Biochemist: The target is a TNase-like domain-containing protein from Bacillaceae, or possibly one domain of it: MQPYFYNAECIGVTDGDTCTVKIDVGFGFSTIQKLRFLGVNTPERHVEGYEEATQFTEDKILNKEIIINTHKKDAFGRWLADIYYKEDDAYRSLNEDLLTNELAVVYK

The starting minibinder is: QEEEEEEEEEEAEAYGLKKEEMARMLRKLLKLAKEGDERAIRGLHLFGLGPDEEEVEAFIARILA

Structural biologist: All the structures and effects on binding here come from computation, not from experiment.

Biochemist: What does Gly48Glu do, in the loop after the binder's third helix?

Structural biologist: Predicted binding is greatly improved. The glycine has no stable contact with the target, whereas glutamate lies against the target's Lys73 and Trp79 and forms a salt bridge with the lysine. Added reach and a complementary charge probably both help. This mutant becomes the baseline.

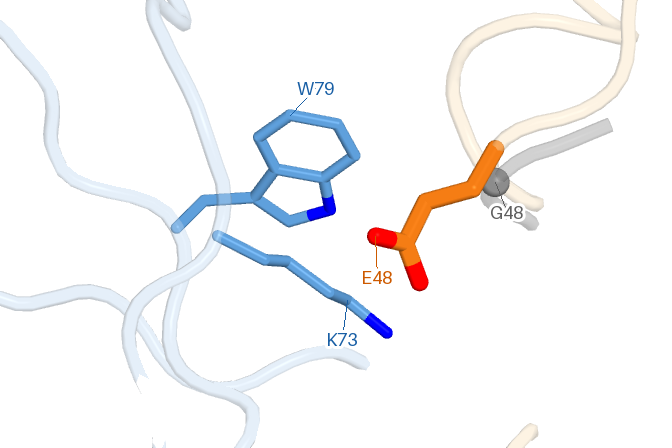
Gly48Glu beside target Lys73 and Trp79, with the old side chain gray, the new one orange and target residues blue. Each close-up shows one of several predicted models, with close polar atoms joined by dashes; the text counts only contacts that most of the models share.

Biochemist: And Lys28Gln, in the second helix?

Structural biologist: It sharply reduces predicted binding. Lysine rests against the target's Phe27, which glutamine only grazes, and binder Leu46 loses touch with target Val25. Lysine's long hydrocarbon stem may cover an aromatic ring better than a shorter amide can.

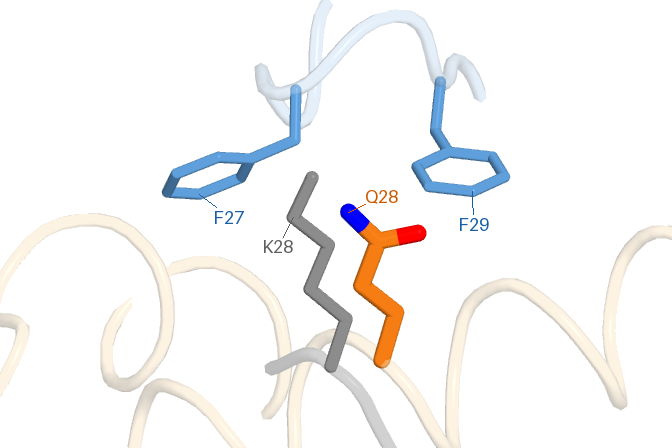
Lys28Gln with target Phe27 and Phe29.

Biochemist: How does Arg42Gln fare in the third helix?

Structural biologist: Predicted binding is reduced. Like arginine, glutamine contacts the target's Tyr4 and Tyr6 and keeps a backbone hydrogen bond to Tyr6. It even adds a hydrogen bond to the backbone of target Phe5, although binder Leu46 again leaves Val25. The contacts don't clearly explain the decline, and the baseline keeps arginine.

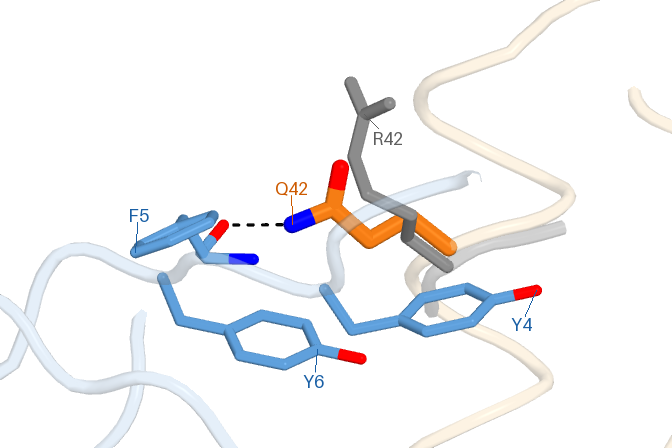
Arg42Gln with target Tyr4, Phe5 and Tyr6.

Biochemist: What about His45Ile, one turn along?

Structural biologist: There is a large reduction in predicted binding. Histidine sits against the target's Tyr4 and Trp79, but with isoleucine the binder cannot be placed reliably. A flat, polar ring may suit those aromatic neighbours better than a branched aliphatic group.

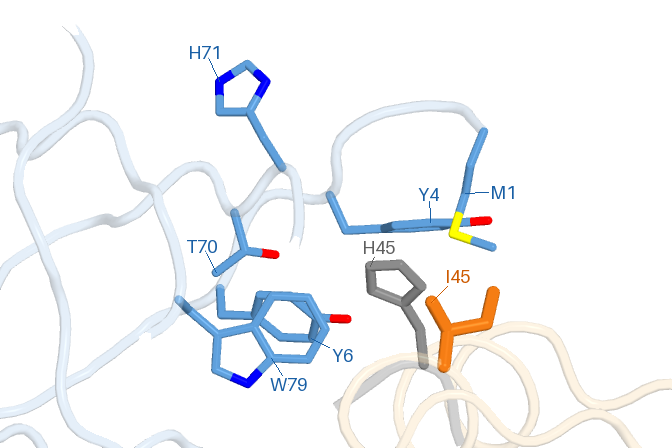
His45Ile with target residues including Tyr4, Tyr6 and Trp79.

Biochemist: Suppose the binder's new glutamate is replaced, as in Glu48Val?

Structural biologist: Predicted binding is much reduced, and the binder's position becomes uncertain. Valine cannot form the salt bridge to target Lys73 and has less reach toward Trp79. Since glycine also does far worse here, the site seems to favor a longer, acidic side chain.

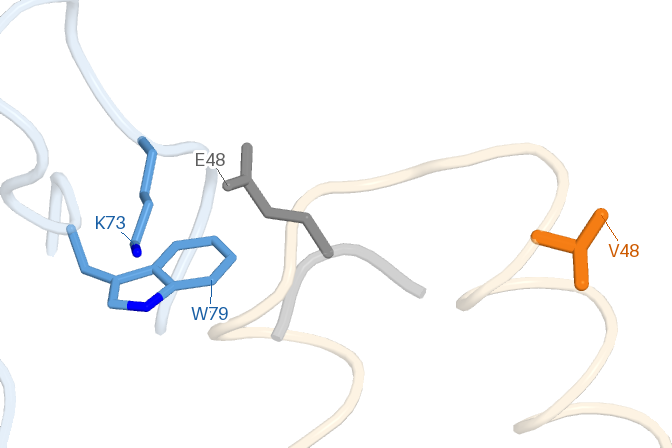
Glu48Val laid onto the baseline's pose, with target Lys73 and Trp79.

Biochemist: Back in the second helix, what comes of Leu29Tyr?

Structural biologist: A steep reduction in predicted binding. Leucine nestles against the target's Val25 and Phe27, while the tyrosine mutant has no dependable binding arrangement. I suspect the larger ring and its hydroxyl fit poorly in that nonpolar spot.

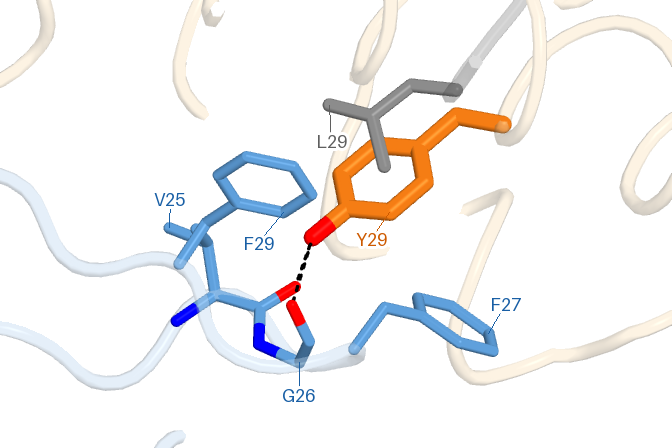
Leu29Tyr with target Val25, Gly26, Phe27 and Phe29.

Biochemist: Gly16Ala adds a methyl group in the loop after the first helix. What happens?

Structural biologist: Predicted binding is heavily reduced. Glycine only brushes the target's Ile32, yet alanine leaves the docking in doubt. The loop may need a backbone shape that glycine adopts more easily than other residues.

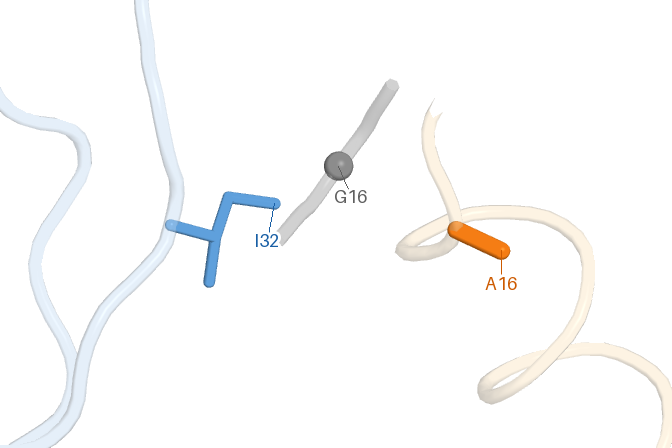
Gly16Ala laid onto the baseline's pose, with target Ile32.

Biochemist: How about Leu46Tyr, in the third helix?

Structural biologist: That reduces predicted binding greatly. Leucine fits among the target's Tyr6, Ile23 and Val25, with a backbone hydrogen bond to Gln33. No trustworthy complex emerges with tyrosine, which may be too bulky for this hydrophobic patch.

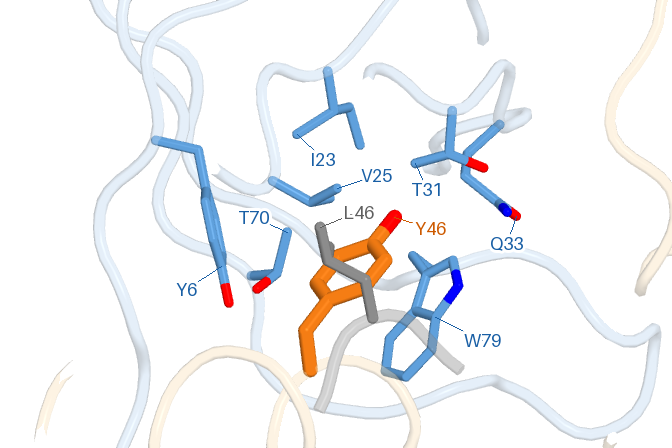
Leu46Tyr with target residues including Tyr6, Ile23, Val25 and Gln33.

Biochemist: And Leu46Phe, the same ring without the hydroxyl?

Structural biologist: Predicted binding is again much reduced, with no reliable placement. So the hydroxyl alone cannot be the trouble. Both rings probably have the wrong shape for the space leucine fills.

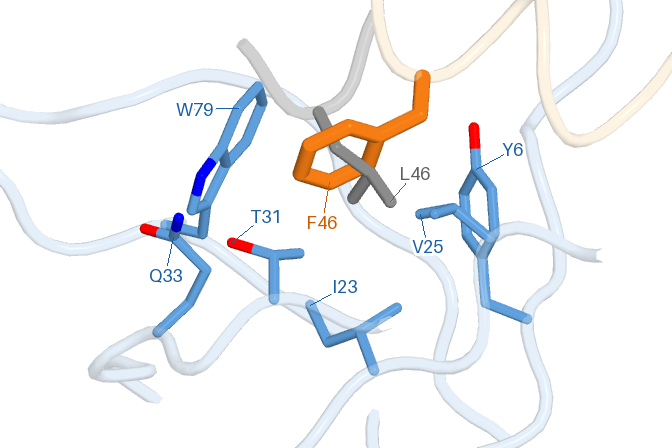
Leu46Phe with target residues including Tyr6, Ile23, Val25 and Gln33.

Biochemist: What does a long, charged residue do in the first loop, with Gly16Lys?

Structural biologist: It brings a large reduction in predicted binding. Lysine finds no lasting contact, and neighbouring binder Tyr15 loses its backbone hydrogen bonds to target Thr31 and Ile32, along with its packing against Gln33. Taken with the alanine result, this suggests glycine lets Tyr15 line up with that target strand.

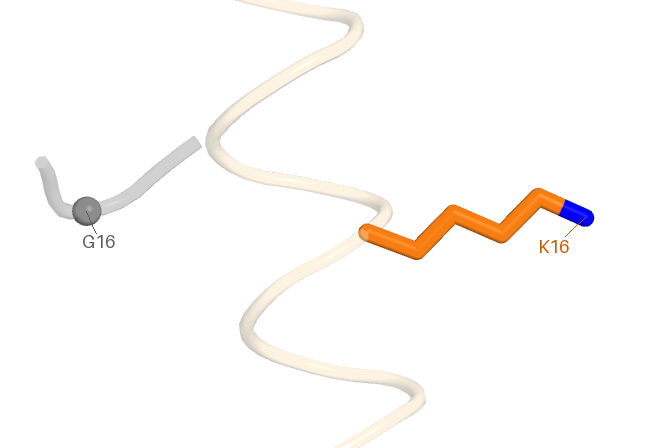
Gly16Lys, with the earlier binder laid onto the mutant's pose and no target residue near enough to draw.

Biochemist: What is the effect of Arg39Phe, in the third helix?

Structural biologist: Predicted binding is strongly reduced. Arginine lies against the target's Phe27, and although two phenyl rings could stack in principle, this mutant's position is unresolved. Arginine's flexibility or charge may matter, but the contacts can't say which.

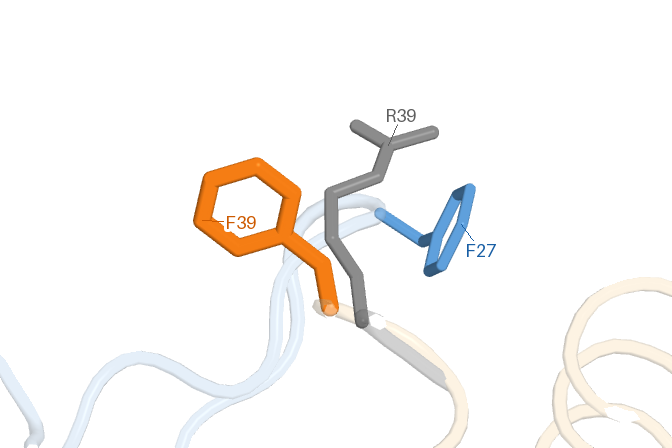
Arg39Phe with target Phe27.

Biochemist: And the other arginine in that helix, with Arg42Tyr?

Structural biologist: The reduction in predicted binding is large. Tyrosine touches target Met1 and Tyr4 but gives up arginine's packing and backbone hydrogen bond with Tyr6. Binder Met25 and Leu46 also lose target Val25, and binder Glu48 loses Trp79. Perhaps the rigid ring shifts the whole binder, which would explain why it costs more than the flexible glutamine.

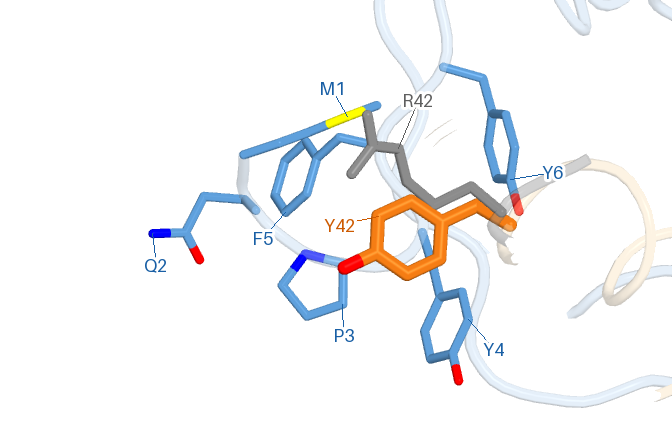
Arg42Tyr with target residues Met1 through Tyr6.

Biochemist: What about Glu10Ser, in the binder's acidic opening stretch?

Structural biologist: Predicted binding is improved. Neither residue makes a steady contact with the target, so the effect looks indirect. Binder Tyr15 gains a hydrogen bond to target Lys73, while binder His45 loses contact with Trp79. Removing one of many crowded negative charges might let this segment settle differently. The baseline now carries Gly48Glu+Glu10Ser.

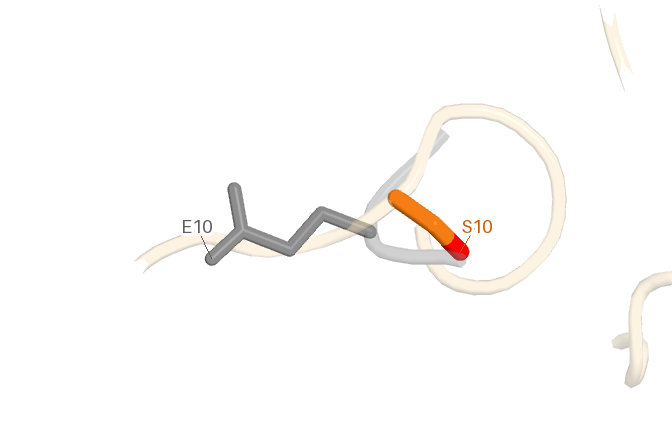
Glu10Ser, with no target residue near enough to draw.

Biochemist: On that baseline, how does the isomer swap Leu46Ile turn out?

Structural biologist: Predicted binding is greatly reduced. Isoleucine still meets target Tyr6 and Ile23 and adds packing on Gln33 and Trp79, but its backbone hydrogen bond moves from Gln33 to Trp79. Binder His45 regains Trp79, while binder Met25 and Leu29 both lose target Val25. Branching nearer the backbone may tilt the binder; as with the rings, leucine's particular shape seems to count.

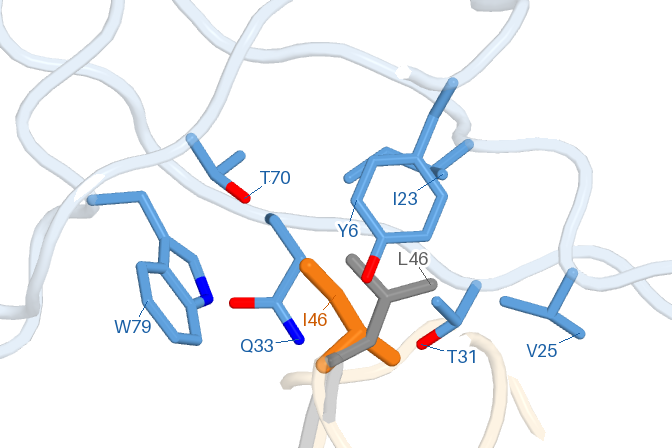
Leu46Ile with target residues including Tyr6, Ile23, Gln33 and Trp79.

Biochemist: What happens next door, with Phe47Leu?

Structural biologist: Predicted binding is much reduced. Phenylalanine rests on the target's Thr31, and with leucine the complex is poorly defined. The smaller side chain may lack the broad face needed to lie on that strand.

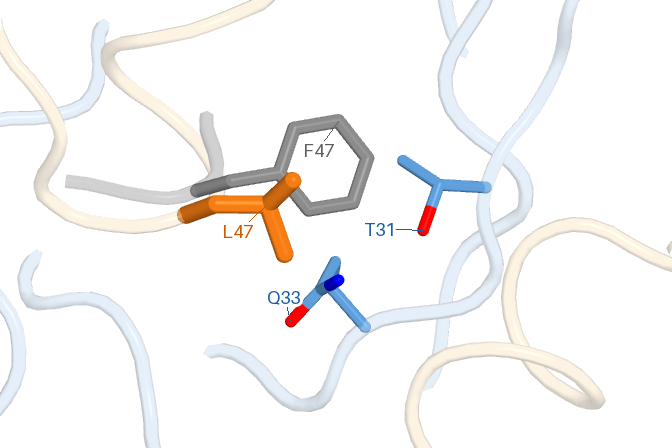
Phe47Leu with target Thr31 and Gln33.

Biochemist: And Gly43Ile, within the same helix?

Structural biologist: It reduces predicted binding by a wide margin. Glycine makes only glancing contact with target Val25, and isoleucine yields no convincing docked structure. What looks like a gap may be the clearance that lets this helix approach the target.

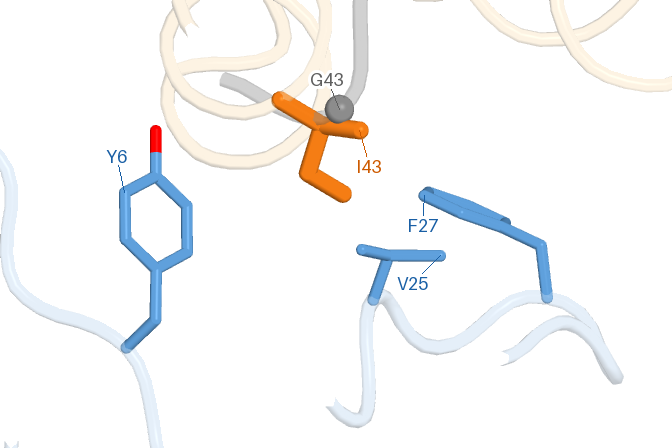
Gly43Ile with target Tyr6, Val25 and Phe27.

Biochemist: How does Leu32Phe do in the second helix?

Structural biologist: Predicted binding is reduced. Either residue contacts the target's Phe27. With phenylalanine, binder Leu46 gains a backbone hydrogen bond to target Trp79, but binder Leu29 loses Val25. The extra bulk may nudge the helix off its nonpolar footing.

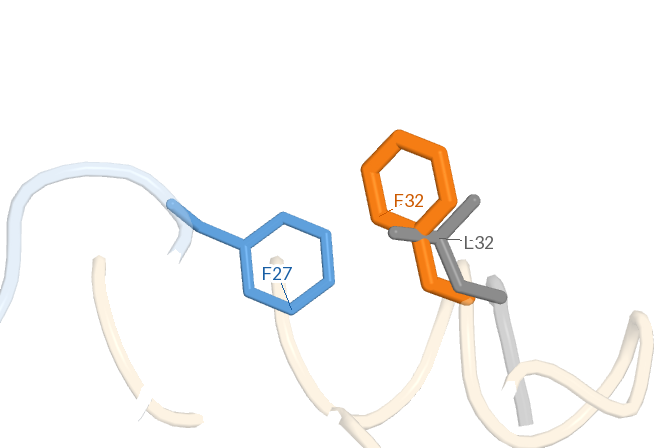
Leu32Phe with target Phe27.

Biochemist: And a larger ring in the third helix, Phe47Trp?

Structural biologist: It gives reduced predicted binding, though the cost is smaller than with leucine. Tryptophan keeps the contact with target Thr31, consistent with a preference for an aromatic face. The contacts don't show why phenylalanine does better.

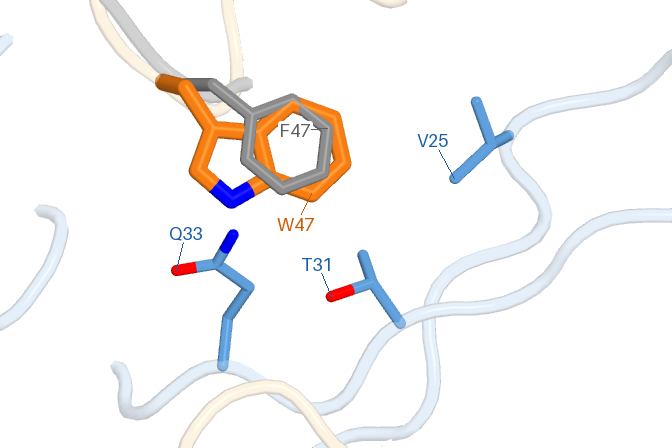
Phe47Trp with target Val25, Thr31 and Gln33.

Biochemist: Which design is best overall?

Structural biologist: Gly48Glu+Glu10Ser, which has a confidently modelled interface and greatly improved predicted binding over the start. Its sequence is: QEEEEEEEESEAEAYGLKKEEMARMLRKLLKLAKEGDERAIRGLHLFELGPDEEEVEAFIARILA

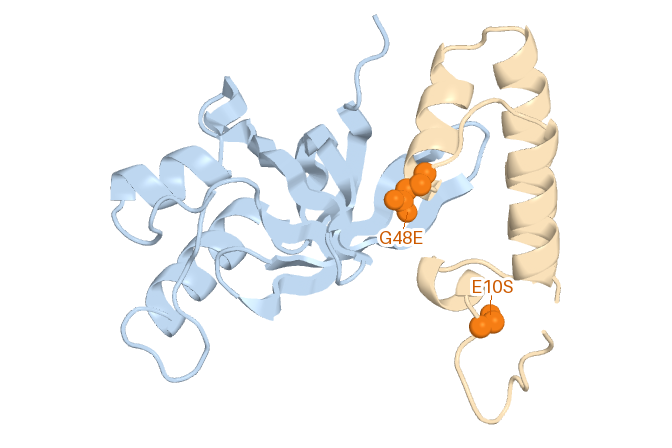
The final complex, with the target pale blue, the binder pale orange and the side chains at positions 10 and 48 as orange spheres.

Biochemist: So what does this target want from a binder?

Structural biologist: The predictions favor closely fitted cover for its hydrophobic surface. Binder Lys28, Leu29, Leu32, Arg39 and Ala40 surround target Phe27, with binder Met25 against Val25 and Phe29. Leucine suits position 46, against target Tyr6 and Ile23, and phenylalanine suits 47, over Thr31. Arginine at 42 and histidine at 45 are favored beside target Tyr6 and Tyr4.

Binder Tyr15 supplies backbone hydrogen bonds to target Thr31 and Ile32. Glutamate is preferred at 48, against target Lys73 and Trp79, although its salt bridge is not evident in the final model. Away from the interface, serine does better than glutamate at 10.

The predictions argue against replacing binder Gly16 or Gly43, exchanging the contacting leucines for aromatic rings, or giving up the long basic side chains at 28, 39 and 42. On this surface, preserving the fit appears to matter more than adding bulk or new contacts.